# Tuning a helical minibinder against a PTS EIIA type-4 domain

The target is a PTS EIIA type-4 domain-containing protein from Bacteria candidate phyla, possibly one domain of it: MIYGIFTGHSNFALNAVESVEKIIGVQDNYSIVSNKELSSEDIFKTFQDILTENVKELHVFIFIDFYGSSISLPSMRIKQMYDSKVTLVFGYNMPMLLDFFIHRDKKNPLELQSKLIEVGRMGIR

The starting binder is a 94-residue minibinder: MIARFRREFKAIKAETLDFAANNDFRSKAGKKQLRKFKKRLSKLFNEAVDYFEAKEDEFPHDGEPEASKLGLTGNDLVLAMLDIQQFITDLLNQ

Folding the sequences together gives this model.
Amino acid sequence: MIYGIFTGHSNFALNAVESVEKIIGVQDNYSIVSNKELSSEDIFKTFQDILTENVKELHVFIFIDFYGSSISLPSMRIKQMYDSKVTLVFGYNMPMLLDFFIHRDKKNPLELQSKLIEVGRMGIR
Amino acid sequence: MIARFRREFKAIKAETLDFAANNDFRSKAGKKQLRKFKKRLSKLFNEAVDYFEAKEDEFPHDGEPEASKLGLTGNDLVLAMLDIQQFITDLLNQ
């Protein structure tokens, strides 16, 4: 099972995942992180808490709302710390999230990452 | 400070790639050298992230032009460091 952490400014991540769940039903094995009123250090600690509590044996995908975001640096610290257990995805959209939840049990992390990027790009015209 | 980070990263990257191309990195001695490169790079990574995070705390809103430009600059540099760290890890696992 691959775990998802969806991050964003304001309610962006929450609304995106809720929209996905409205289409394909309630999902599990994910967390929402908003940077609302949180410092970079708070975001890092939140990631670390999730990774130590919820995902002992699971691979983790962290989705960051856009490249260059202030959320990116804490996520990169986490990637350095957890290395191959963590995959970062910068910039996400509805097609990408739909594909993640539908296919995360059927693909290894490398295959899934490649597919998500393809699907995300194909969802933009 | 950004110029220093770029200069030091470029040096570590060049040394790492040259070593991997011209040496038996699978040997005990080779893996020891790879771990030394990874340690140097991790120290630089932490210094760079500390610097850019401090700059992010000065900009409470990501949407401002200068904050966005600094964020992209920091992300490019730090992500490049992660890529080389992953490259070293991949070699160490061979």

The site centres on a target helix carrying hydrophobic L73 and M76, followed by R77, K79 and Q80. The target's F66–S69 loop, S70, H9 and S40 lie toward one end, and its D83 lies at the other. The binder covers this surface with helices 2 and 3 and the loop between them.

All structures and outcomes here are model predictions, not experimental results. Each round mutates the best binder so far, called the reference, and is compared with it.

## Helix 3 and the neighbouring face of helix 2

Round 1 makes V78W and Q86H in helix 3. V78 rests against target L73 and M76, while Q86 only grazes target K79 and D83. The modelled interface deteriorates sharply, and no reliable pose emerges. Tryptophan may be too large for the space around valine, but the two mutations cannot be judged separately.

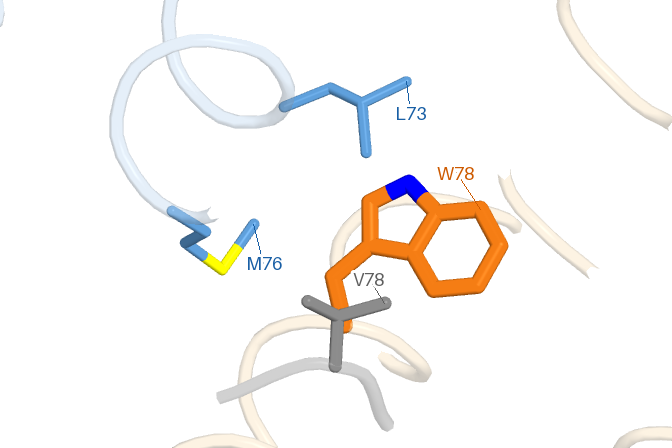
V78W beside target L73 and M76, with the old side chain gray, the new one orange and target residues blue. In every panel, a dashed line is a polar contact in that particular model; a bond that most other predictions lack is treated as absent in the text.

Round 2 tries S68R, at a helix 3 serine with no consistent target contact. The variant is predicted to bind better and becomes the reference. R68 just brushes target F66, and binder E53 gains a hydrogen bond to target S40. Arginine's reach may help, though so light a contact hardly explains the gain.

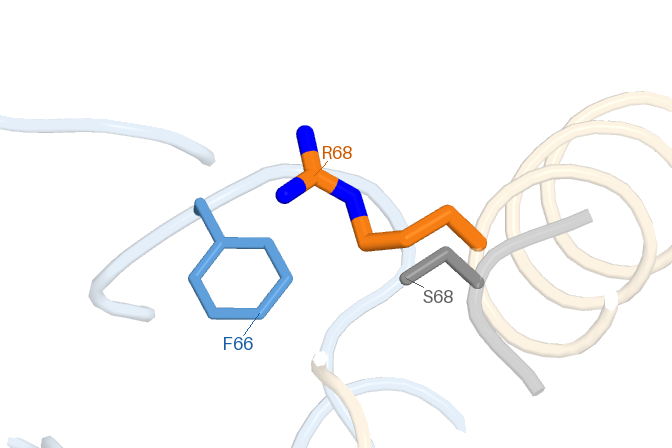
S68R with target F66.

Round 3 puts V49E into helix 2, where valine lies against target L73 and R77. This is predicted to diminish binding greatly. E49 still touches R77 but leaves L73, and binder D50 loses its salt bridge to R77. Despite the nearby positive charge, the position probably needs a nonpolar side chain to cover the target's leucine.

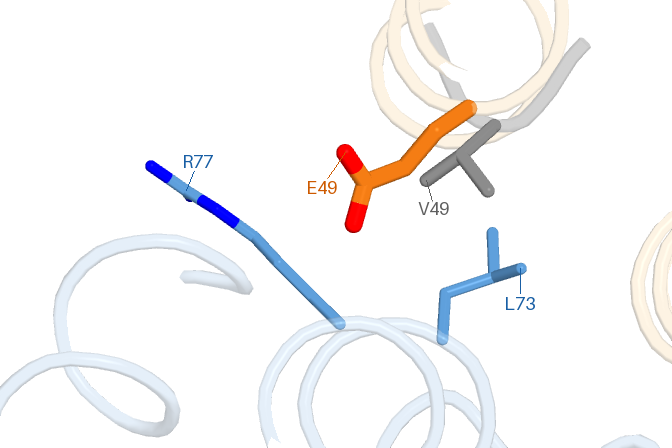
V49E with target L73 and R77.

Round 4 shortens a helix 3 amide with Q85N. The glutamine hydrogen-bonds to target Q80 and packs against it. The change is predicted to be harmless, without displacing the reference. N85 makes only glancing contact with target Q80 and D83, so the original hydrogen bond seems to contribute little here.

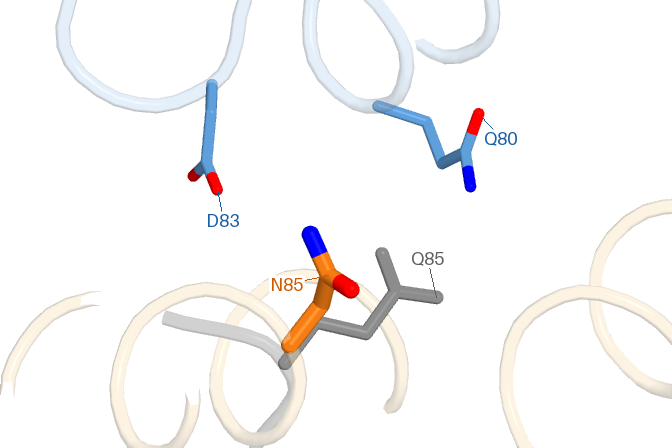
Q85N with target Q80 and D83.

Round 5 combines R68S and V78A, replacing the arginine near target F66 and the valine on target L73 and M76. Predicted binding is about the same, and the reference stays. S68 has no steady partner, A78 scarcely reaches the target, and binder D57 takes over from E53 in bonding to target S40. A small residue at 78 appears tolerable, though the contacts leave unclear why undoing S68R brings no net cost.

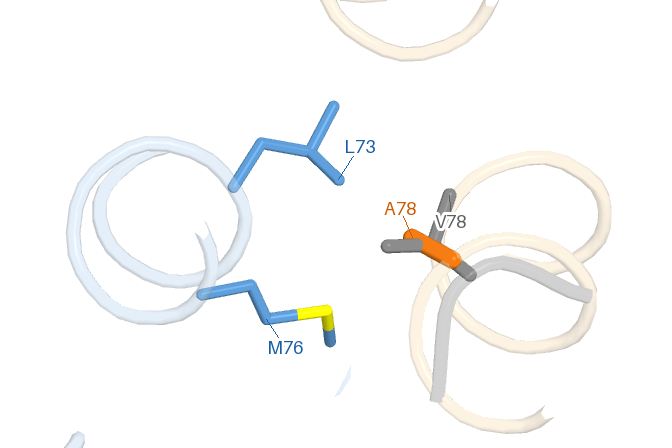
V78A with target L73 and M76.

## The core around target M76

Round 6 introduces N75W and V78W. N75 hydrogen-bonds to target S72 and, through its backbone, Y67, while lying against Y67, G68 and M76. V78 covers target L73 and M76. The pair is predicted to be very harmful. W75 keeps the backbone bond but loses the one to S72, and W78 no longer contacts M76. Crowding is a plausible cause, as is the missing polar bond.

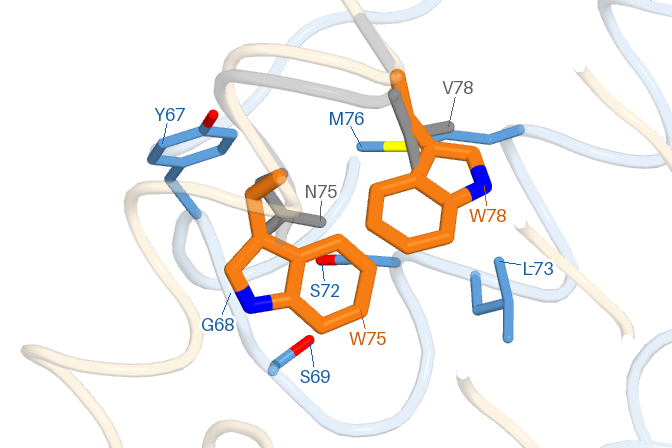
N75W and V78W with target Y67, G68, S72, L73 and M76.

Round 7 pairs F45M in helix 2 with L82E in helix 3. Both original residues contact target M76 and Q80, with F45 also reaching R77 and L82 reaching K79. The variant is predicted to bind far worse, and its placement is too uncertain to read contacts from. Burying a charge beside M76 could be costly, and so could removing the aromatic ring.

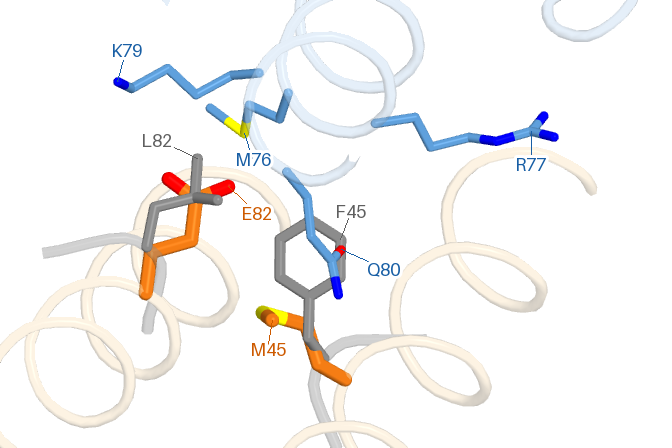
L82E and F45M with target M76, R77, K79 and Q80.

Round 8 makes F45H alone, changing the ring that spans target M76, R77 and Q80. The modelled interface deteriorates. H45 retains M76 and Q80 but loses R77, and binder E53 drops its bond to target S40. A smaller, more polar ring probably covers this patch less well.

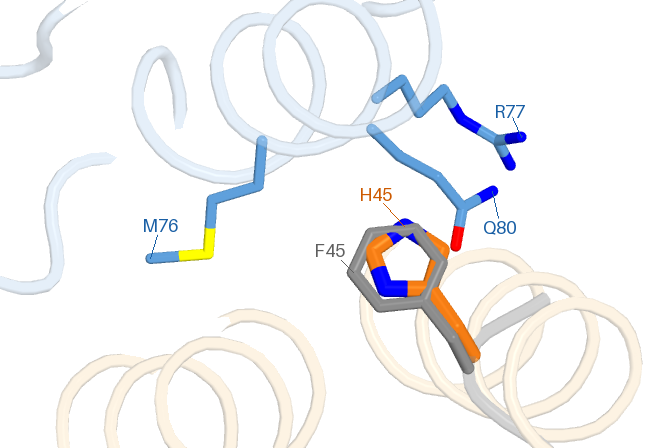
F45H with target M76, R77 and Q80.

Round 9 adds hydroxyls to helix 2 through F45Y and F52Y. F45 sits on target M76, R77 and Q80, whereas F52 only skims target L73. Predicted binding diminishes steeply, leaving no trustworthy pose. Either hydroxyl might lack room or a hydrogen-bond partner.

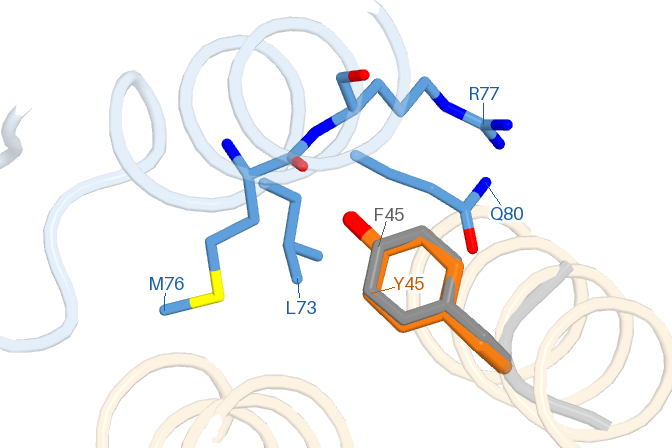
F45Y, laid onto the earlier design's pose, with target L73, M76, R77 and Q80.

Round 10 places leucines in helix 3 with G71L and V78L. G71 is marginally in touch with target G68, and V78 contacts target L73 and M76. The modelled interface improves, so both join R68 in the reference. L71 packs against G68 and L73, while L78 settles on M76. Binder F52 also closes onto target L73, and binder Q85 gains a bond to target D83. Fuller burial of the hydrophobic patch is the likely benefit, with neither leucine tested alone.

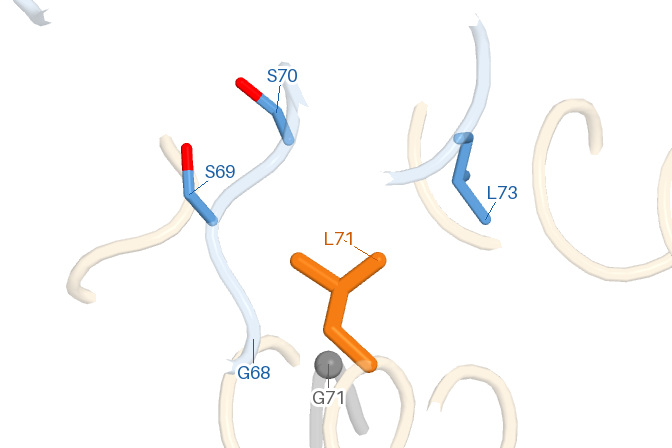
G71L with target G68, S69, S70 and L73.

## The polar rim and the surroundings of target L73

Round 11 tests D62S and Q85M. From the binder's loop, D62 hydrogen-bonds to target H9 and S70, while Q85 bonds to target Q80 and D83. Together the mutations are predicted to be harmful. S62 hardly reaches H9, and M85 merely leans on Q80. Losing polar anchors at both ends of the site probably accounts for this.

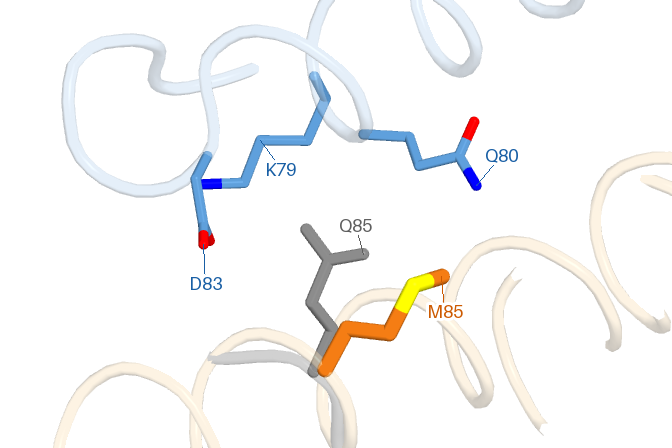
Q85M with target K79, Q80 and D83.

Round 12 brings F45S and E53Y into helix 2. F45 covers target M76, R77 and Q80. E53 bonds to target S40, touches L73 and forms a salt bridge with R77. Much worse binding is predicted. S45 offers only a hydrogen bond to Q80, Y53 lies against target S40, L73 and P74, and binder V49 loses its packing. The missing phenyl ring is a reasonable suspect given round 8, although tyrosine may contribute.

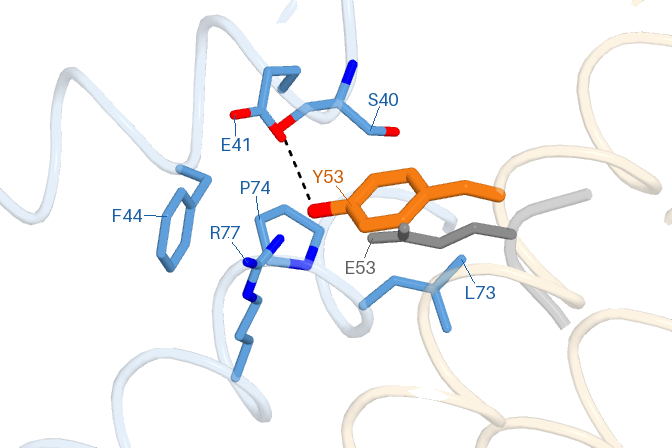
E53Y with target S40, L73, P74 and R77.

Round 13 uses E53I alone, replacing the same glutamate next to target S40, L73 and R77. The modelled interface holds level, and the reference keeps E53. Isoleucine packs against S40 and L73 without the hydrogen bond or salt bridge, suggesting that nonpolar contact can stand in for them.

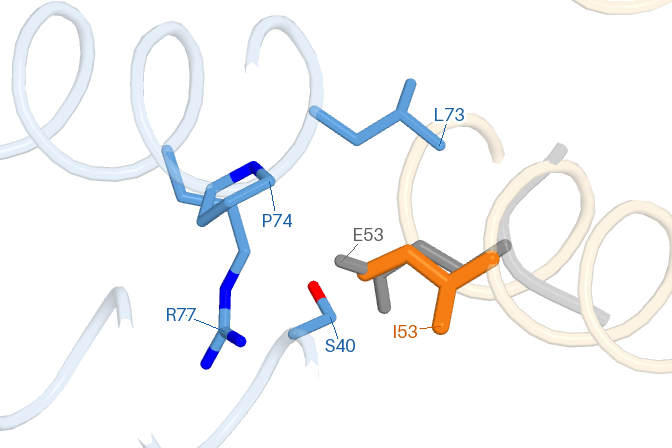
E53I with target S40, L73, P74 and R77.

Round 14 makes G74A at a helix 3 glycine with no regular target partner. The mutation is predicted to be harmless and is not carried forward. A74 lightly touches target L73 and M76, so there seems to be room for a methyl group but little reward.

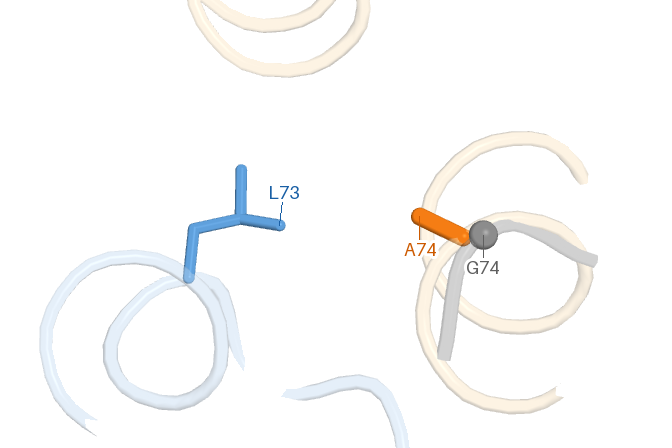
G74A with target L73.

Round 15 couples E53Y with D76T in helix 3. E53 engages target S40, L73 and R77, and D76 bonds to target Y67 through both backbone and side chain. This combination is predicted to diminish binding. T76 preserves those bonds, and Y53 packs against the glutamate's former partners. However, binder V49 leaves target L73 and binder D50 loses its salt bridge. The bulky ring may disturb its neighbours, though threonine's poor fit to helices could also matter.

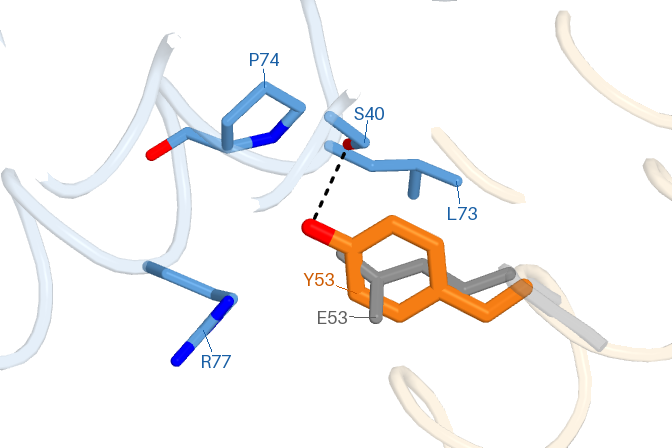
E53Y with target S40, L73, P74 and R77.

Round 16 makes D62E and Q85W, changing the aspartate bonded to target H9 and S70 and the glutamine bonded to target Q80 and D83. Predicted binding is essentially unchanged, so neither is kept. E62 maintains the loop's hydrogen bonds, and binder R68 gains one to the backbone of target G68. W85 retains only packing on Q80. A gain at one end may offset a loss at the other.

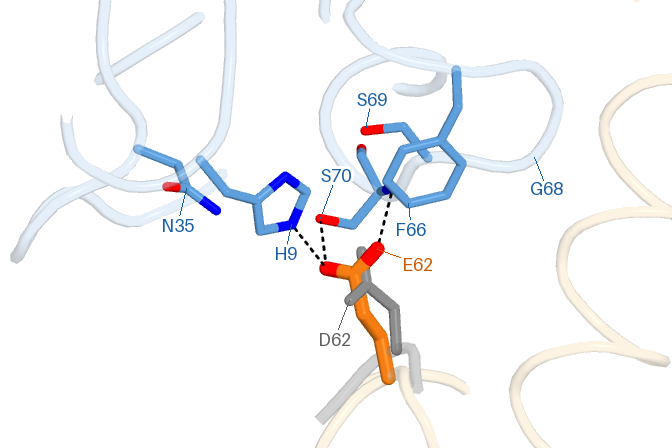
D62E with target H9, F66, G68, S69 and S70.

Round 17 joins E53I and D62E, at the positions facing target S40, L73 and R77 and target H9 and S70, respectively. The pair is predicted to boost binding and becomes the reference. I53 rests on S40 and L73, while E62 both bonds to and packs against H9 and S70. Binder R68 again bonds to target G68, and binder Q86 bonds to target S84, although binder D50's salt bridge disappears. Since E53I alone is neutral, glutamate's longer reach appears useful, at least alongside isoleucine.

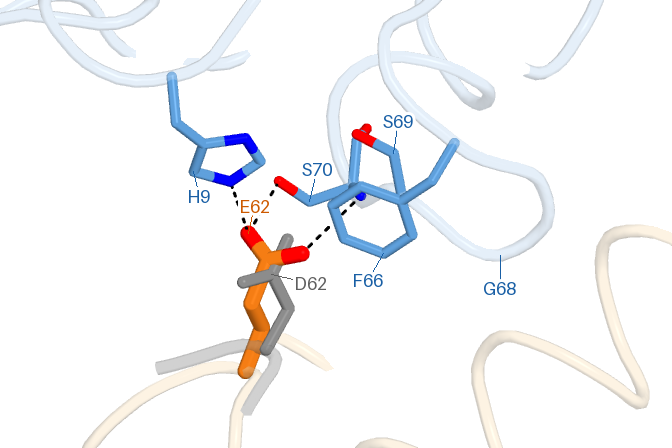
D62E with target H9, F66, G68, S69 and S70.

## The whole interface

The best design comes from round 17 and is predicted to bind far better than the start, with a confidently modelled interface. It carries E53I, D62E, S68R, G71L and V78L: MIARFRREFKAIKAETLDFAANNDFRSKAGKKQLRKFKKRLSKLFNEAVDYFIAKEDEFPHEGEPEARKLLLTGNDLLLAMLDIQQFITDLLNQ

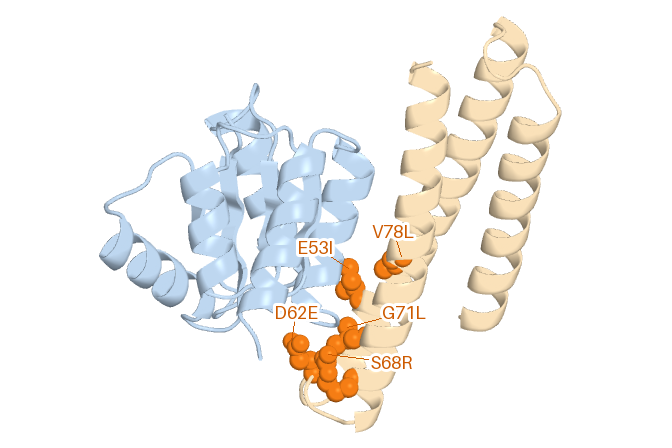
The final complex, with the target pale blue, the binder pale orange and side chains that differ from the start as orange spheres.

The predictions favor a well-fitted hydrophobic cover over target L73 and M76. On the binder, that means phenylalanine at 45, a nonpolar residue such as valine at 49, and support from F52 and leucines at 71, 78, 79 and 82. Position 53 accepts glutamate or isoleucine, and salt bridges to target R77 appear dispensable.

Around that core, they favor polar groups long enough to reach their partners. A carboxylate at binder 62 meets target H9 and S70, binder R68 reaches target G68, and binder N75 and D76 hold target Y67. Binder Q85 links target Q80 and D83, though this position seems more forgiving.

The clearest things to avoid are a negative charge at binder 49 and a smaller, more polar ring at 45. Tryptophan at 75 or 78, tyrosine at 45, 52 or 53, serine at 62 and glutamate at 82 also warrant caution, but each is disfavored only as part of a pair of mutations.